Editing a minibinder against a bacterial hydrogenase maturation protease

A lone histidine sits in a loop of this site on a bacterial hydrogenase maturation protease, among leucines and acidic side chains. The binder is a helical protein of 72 residues. All structures and outcomes here are computed predictions, untested by experiment.

Target: MARVVVVGVGNPLMGDDGVGQAVLQRLKGRLPEWVELVDAGCDSLDALLDAKDADLVVLVDAIDAQKPAGTLYRFSAETIRNSAIPSNRISLHQLSLKECLALAELSGFDPEKLVVVGVQPAVVEPRMRLSDTVAEKLPDLIDLVEQEIRRICDDKNREKAERGGA

Starting binder: SSLFSGELLELIELLFEYFLFKFRRKYGNSGNPEMFRRFVEQFLNPNNPLQRAIIDIMVELFKEKMAEERAQ

Modelled complex:
Amino acid sequence: MARVVVVGVGNPLMGDDGVGQAVLQRLKGRLPEWVELVDAGCDSLDALLDAKDADLVVLVDAIDAQKPAGTLYRFSAETIRNSAIPSNRISLHQLSLKECLALAELSGFDPEKLVVVGVQPAVVEPRMRLSDTVAEKLPDLIDLVEQEIRRICDDKNREKAERGGA
Amino acid sequence: SSLFSGELLELIELLFEYFLFKFRRKYGNSGNPEMFRRFVEQFLNPNNPLQRAIIDIMVELFKEKMAEERAQ
Repeated sequence: MARVVVVGVGNPLMGDDGVGQAVLQRLKGRLPEWVELVDAGCDSLDALLDAKDADLVVLVDAIDAQKPAGTLYRFSAETIRNSAIPSNRISLHQLSLKECLALAELSGFDPEKLVVVGVQPAVVEPRMRLSDTVAEKLPDLIDLVEQEIRRICDDKNREKAERGGA
Repeated sequence: SSLFSGELLELIELLFEYFLFKFRRKYGNSGNPEMFRRFVEQFLNPNNPLQRAIIDIMVELFKEKMAEERAQ
């Protein structure tokens, strides 16, 4: 059985920075029981370290990659490492996504197992709900997460069939 | 390239600050290096040679940090 971990990242008290948790709430009870949903809050590194033996980690976050609000992203770890995505620290103790990945790799996390699914935020300020722009994108963002889960399941089935001589 | 050693040390120092913060939240201002090592070993595998070297470096940084704070 594949181990898949979906990690919601961010601060739900800061407007669109709560989108990761909003996705987790929409997925709750809808996915197979072997798919884990993890609310990492603002500590993405802890979530990656707990998931070192996972076959796939899908990290869901609000990402400022300097595109129009509501733009959807799907990034590999390689893209994250090579990108100029700005540091998004709320406090001294938060890590940027790039820093988090680099430290996770040093700590034994396999970067090929990470996919980051995100949305460009419209509003990041003290507010306990998503902007209309990001809220309208939630179904599409959820579809991206489910697509990654289906992809890893299809890959595992193909690998099994190839070993079986089918 | 030989530049990886400088960048690697910067990353290890950042990882140290991350674990020091978590350690202090859990155990307060304990200055016990062996408590810190055991804490970090919950996250890194000491049987992996690279991770063991990283653990050892972070424990030395911990000792240096505690010595600096006592000298204040």

The binder's first helix runs across the target's leucines, H93 and the acidic pair D43 and D46. Its second helix meets target L49 and K52, and its third meets L106 and S107. Each round edits the reference, the best design so far, and is compared with it.

Round 1. Y18→S/I54→Q ranks far worse, and the model cannot place the binder with confidence. In the reference, Y18 on the first helix lies against target D43 and L45 and hydrogen-bonds to D43 and the D46 backbone, while I54 on the third covers target L106. Serine probably lacks the reach and glutamine the hydrophobicity, but their effects cannot be separated.

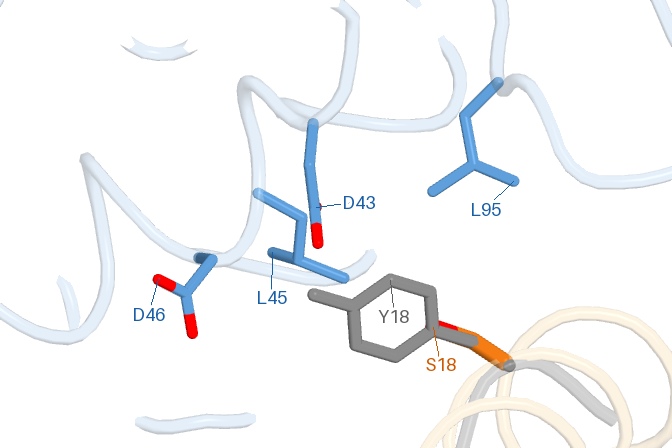
Y18→S, laid onto the reference pose, near target D43, L45 and D46, with the old side chain gray, the new one orange and target residues blue. Here and below, any dashes link polar atoms that lie close in one sampled model; the discussion ignores those that don't recur across predictions.

Round 2. L8→V/L11→Y/K22→S is predicted to weaken binding greatly, leaving no reliable binding mode. In the reference's first helix, L8 touches target L106, L11 meets A102, L103 and L106, and K22 forms salt bridges with D43 and D46. Serine cannot supply that charge, which may matter, though the reshaped hydrophobic face could also contribute.

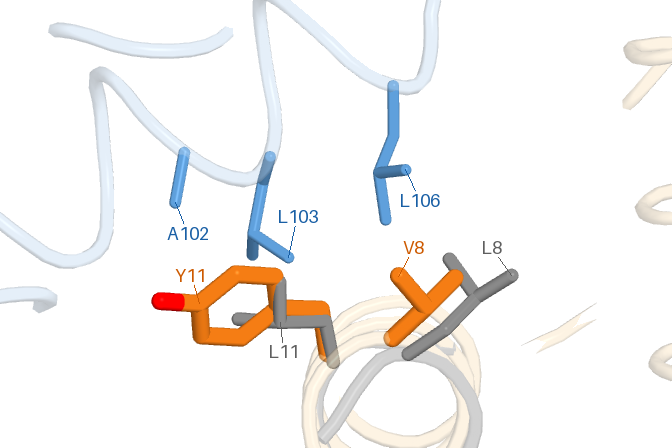
L11→Y and L8→V, laid onto the reference pose, beside target A102, L103 and L106.

Round 3. L15→K/Y18→D also ranks far worse, with the binder's placement uncertain. The edits put a charge where binder L15 rests on target L103, and an acid where the tyrosine bonds to target D43. Both look chemically unfavorable.

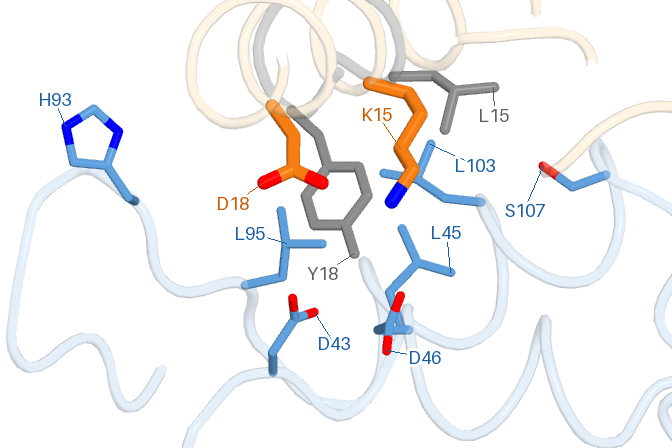
Y18→D and L15→K, laid onto the reference pose, with target D43, L45, D46 and L103.

Round 4. F43→K is predicted to strengthen binding greatly and becomes the reference. Like the phenylalanine, this second-helix lysine lies against target L49 and hydrogen-bonds through its backbone to target K52, but it adds salt bridges to D46 and D50. These apparently outweigh the loss of contact between binder L8 and L11 and target L106.

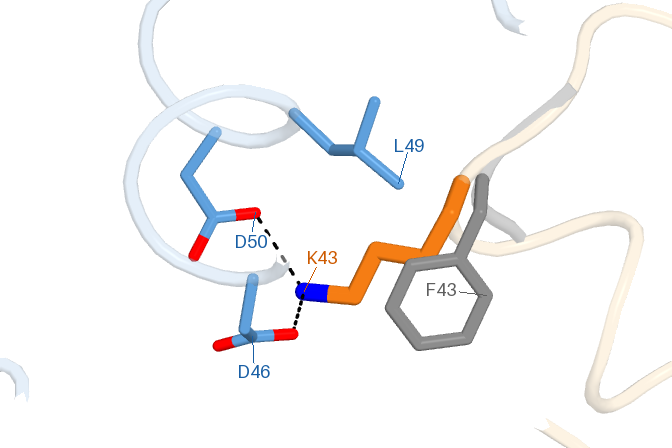
F43→K beside target D46, L49 and D50.

Round 5. With K43→W, the design ranks far worse. Tryptophan keeps the contacts with target L49 and K52 and hydrogen-bonds to D46, and binder L8 regains target L106, but the salt bridges disappear. Aromatic bulk seems a poor substitute for the lysine's pairing with the aspartates.

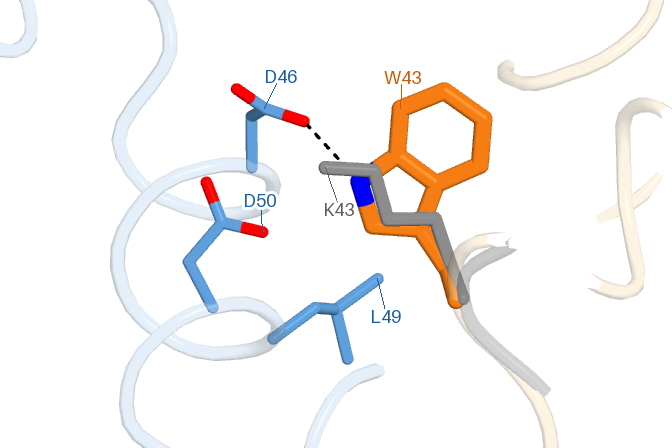
K43→W beside target D46, L49 and D50.

Round 6. N45→R/L50→K/I54→L ranks better and is carried forward. In a binder loop, R45 hydrogen-bonds to the backbone of target L49, where asparagine had no stable contact. On the third helix, position 50 stays free of the target and L54 still covers target L106. Binder L44 moves from target S107 to L49 and takes over the backbone bond to K52, while binder Q51 trades packing against S107 for a bond to its backbone. The gain cannot be assigned to one edit.

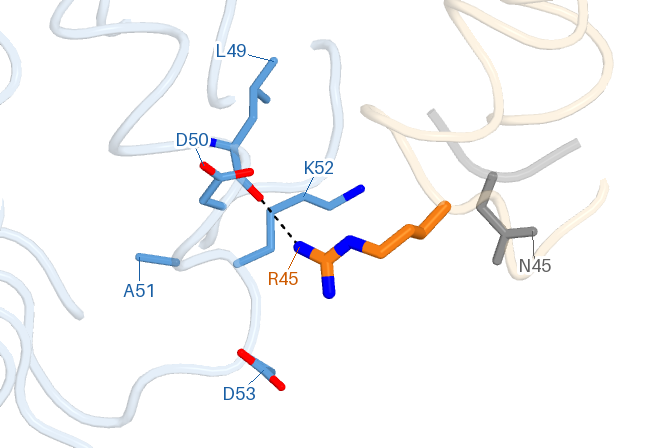
N45→R near target L49, D50 and K52.

Round 7. Predicted binding strengthens with L8→D/Q51→E, which becomes the reference. On the third helix, E51 exchanges the glutamine's bond to the target S107 backbone for packing against that residue and a salt bridge with target K52. Binder D8 rests on target L106, which the leucine only grazed, and binder F4 joins it. The new charge pair is a plausible cause, though it is not tested alone.

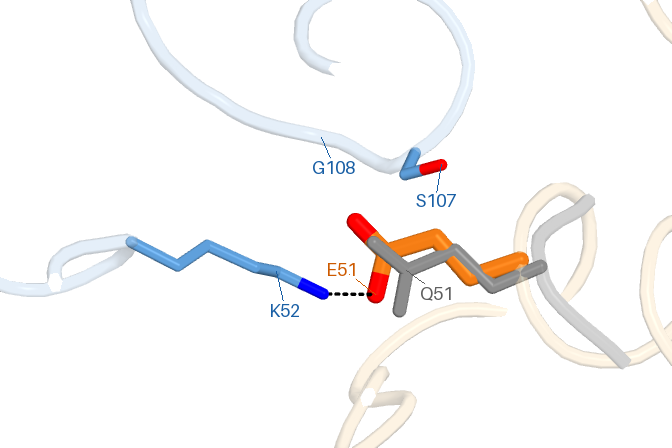
Q51→E beside target K52 and S107.

Round 8. F21→N/L44→R/R45→K ranks far worse. Binder N21 loses the ring's contact with target H93, and K45 loses the arginine's bonds to the backbone of target L49 and D50. Binder R44 still touches target L49 and bonds to the S107 backbone, but brings a positive charge close to K52. Binder K22 also lets go of target D46. Repulsion and lost contacts may both contribute.

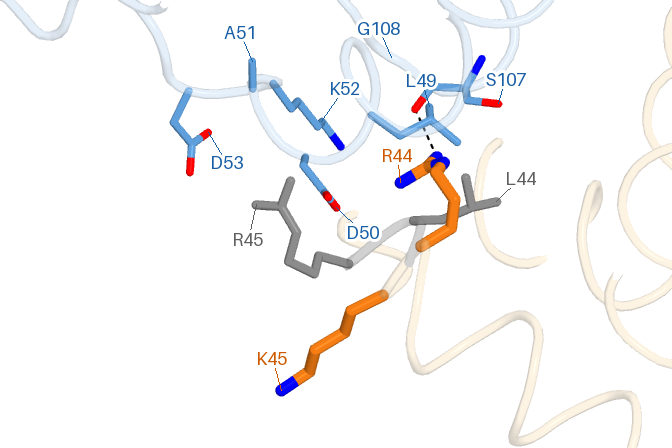
L44→R and R45→K near target L49, D50, K52 and S107.

Round 9. A large weakening of binding is predicted for L11→V/Y18→E/K43→R. Binder V11 keeps target A102 and L103 and adds L106. Binder E18 retains only the tyrosine's packing against target L95 and sets its charge near D43, a likely repulsion. Binder R43 loses the salt bridges to target D46 and D50 and scarcely reaches L49, so positive charge alone does not guarantee that pairing.

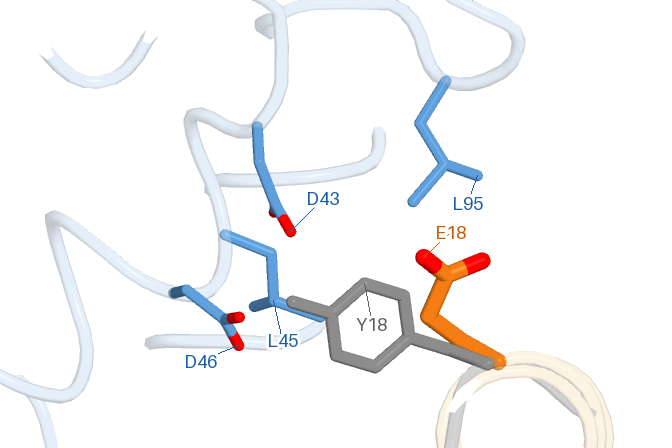
Y18→E with target D43, L45, D46 and L95.

Round 10. L11→W/Y18→H ranks worse. Binder W11 extends the leucine's contacts to target E99, whereas H18 touches only target L45 and makes neither of the tyrosine's hydrogen bonds. Binder R45 gains a salt bridge to target D53, while K22 loses its bridge to D46. The shorter ring at position 18 is the likelier liability.

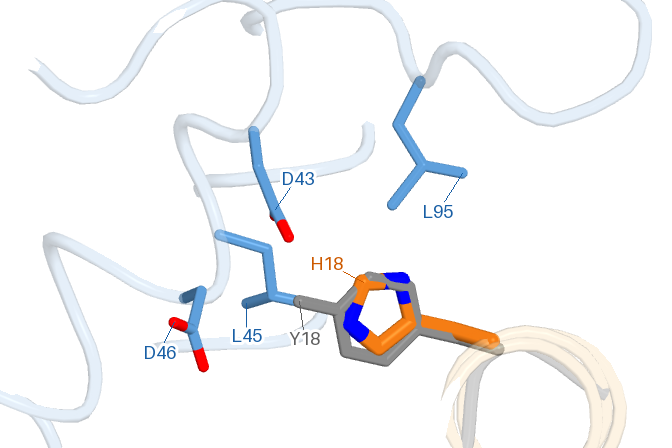
Y18→H with target D43, L45, D46 and L95.

Round 11. S2→K/F19→L leaves the ranking about level, and the reference stands. Binder position 2 has no lasting target contact either way, and the first-helix leucine gives up only a marginal touch on target L49. Several other contacts lapse, including binder L15 with target L103 and binder K22 with target D46, suggesting that these are not indispensable.

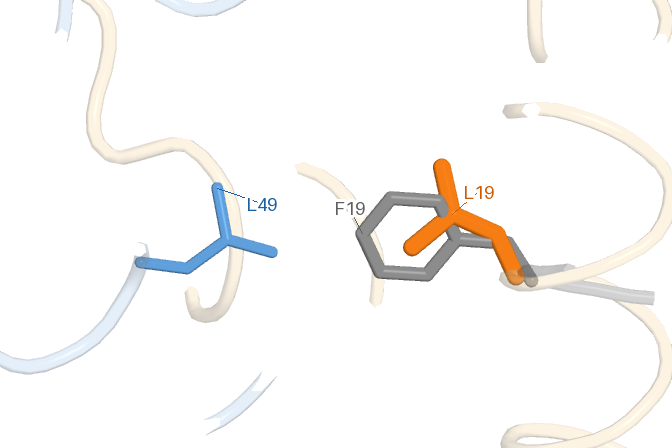
F19→L near target L49.

Round 12. L11→W alone makes little difference to predicted binding and is not kept. The indole covers target A102 and L103, as leucine does, and reaches E99, while binder I12 and E17 pick up target L106 and L92. The extra contact brings no evident benefit, and the result points to Y18→H as the cause of the decline in round 10.

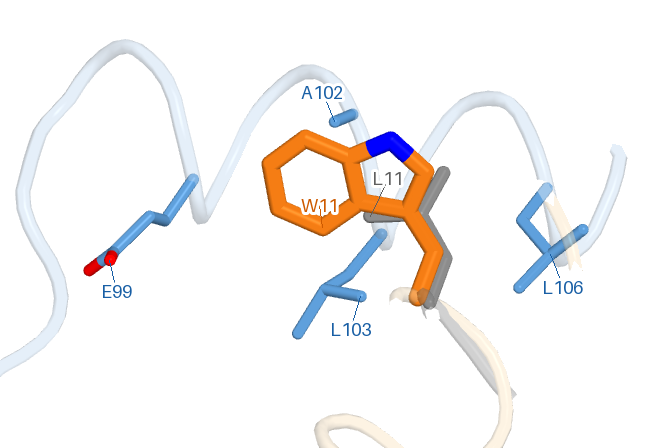
L11→W beside target E99, A102 and L103.

Round 13. The design carrying Y18→L/L54→H ranks far worse. Binder L18 keeps target L95 but loses D43, L45 and D46. Binder H54 still meets target L106, although F4 no longer does. Hydrophobicity alone probably cannot replace the tyrosine, but the more polar residue at 54 may share the blame.

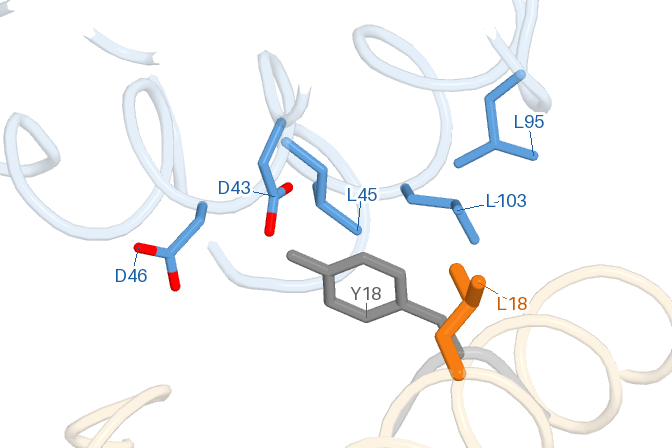
Y18→L with target D43, L45, D46 and L95.

Round 14. P49→E ranks about the same and is not adopted. Neither residue at this third-helix position has a persistent target contact, which fits the outcome.

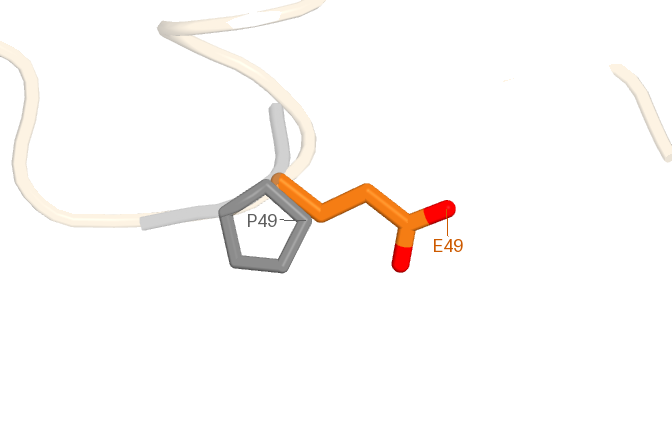
P49→E, with no target residue close enough to be drawn.

Round 15. Predicted binding is essentially unchanged by L11→K/E60→P, so the reference remains. Binder K11 lies against target A102 and L103, presumably using its hydrocarbon stem as leucine would, and position 60 on the third helix stays off the target. Binder L44 shifts from target L49 to S107, and binder R45 leaves the L49 backbone to approach target K52, without a clear net cost.

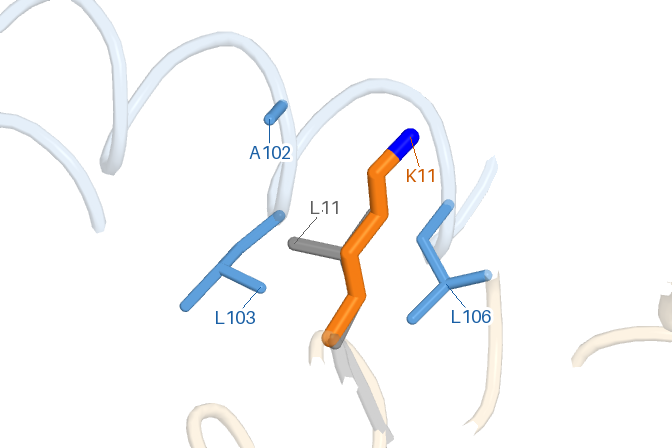
L11→K beside target A102 and L103.

Round 16. Y18→R/K22→Y ranks worse. Binder R18 forms a salt bridge with target D43, lies against L45, H93 and L95, and bonds to the H93 backbone instead of that of D46. Binder Y22 touches target D43 and D46 and hydrogen-bonds to D43, but loses the lysine's salt bridges. Exchanging the ring and the charge may serve D46 less well, though the contacts do not settle the cause.

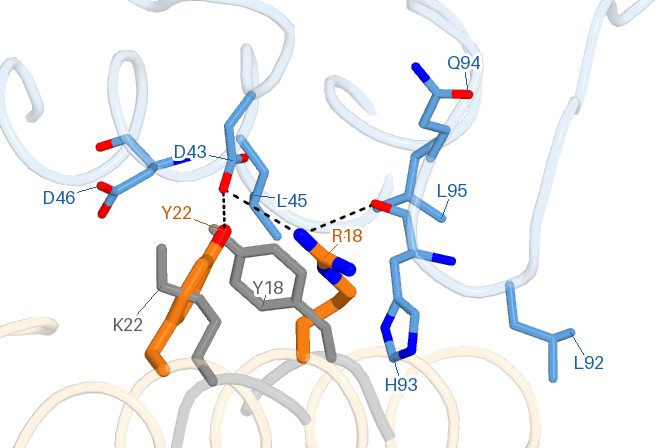
Y18→R and K22→Y with target D43, L45, D46, H93 and L95.

The best design is the reference from round 7, carrying L8→D/F43→K/N45→R/L50→K/Q51→E/I54→L. It ranks far better than the start, and its interface is predicted with confidence.

Final binder: SSLFSGEDLELIELLFEYFLFKFRRKYGNSGNPEMFRRFVEQKLRPNNPKERALIDIMVELFKEKMAEERAQ

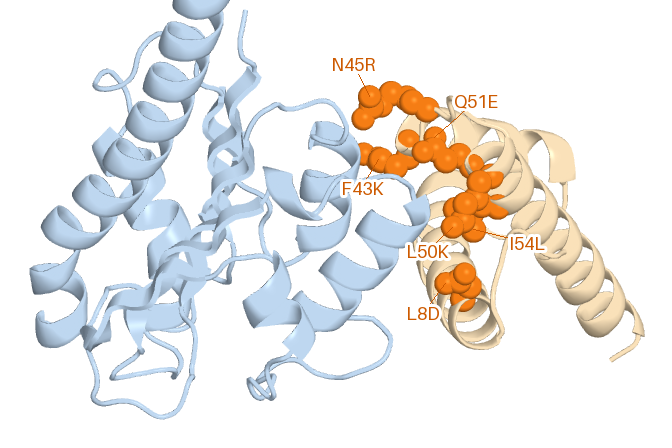
The final complex, with the target pale blue, the binder pale orange and side chains that differ from the start as orange spheres.

The predictions favor a binder that covers the target's leucines and answers its charges. Lysine at binder position 43, pairing with target D46 and D50, has the clearest support. Tyrosine at 18 combines packing with hydrogen bonds around target D43, and every variant replacing it ranks lower, though always alongside other edits. Lysine at binder 22 facing the aspartates, arginine at 45 reaching the target backbone and glutamate at 51 facing target K52 are favored on less direct evidence.

Hydrophobic residues at binder 14, 15, 21, 44 and 54 supply the modelled packing against target L95, L103, H93, L49 and L106. Binder position 11 accepts leucine, tryptophan or lysine, and the edits tried at 2, 19, 49 and 60 matter little. The predictions argue against aromatics at binder 43, acids facing target D43, and a positive side chain at binder 44 beside target K52.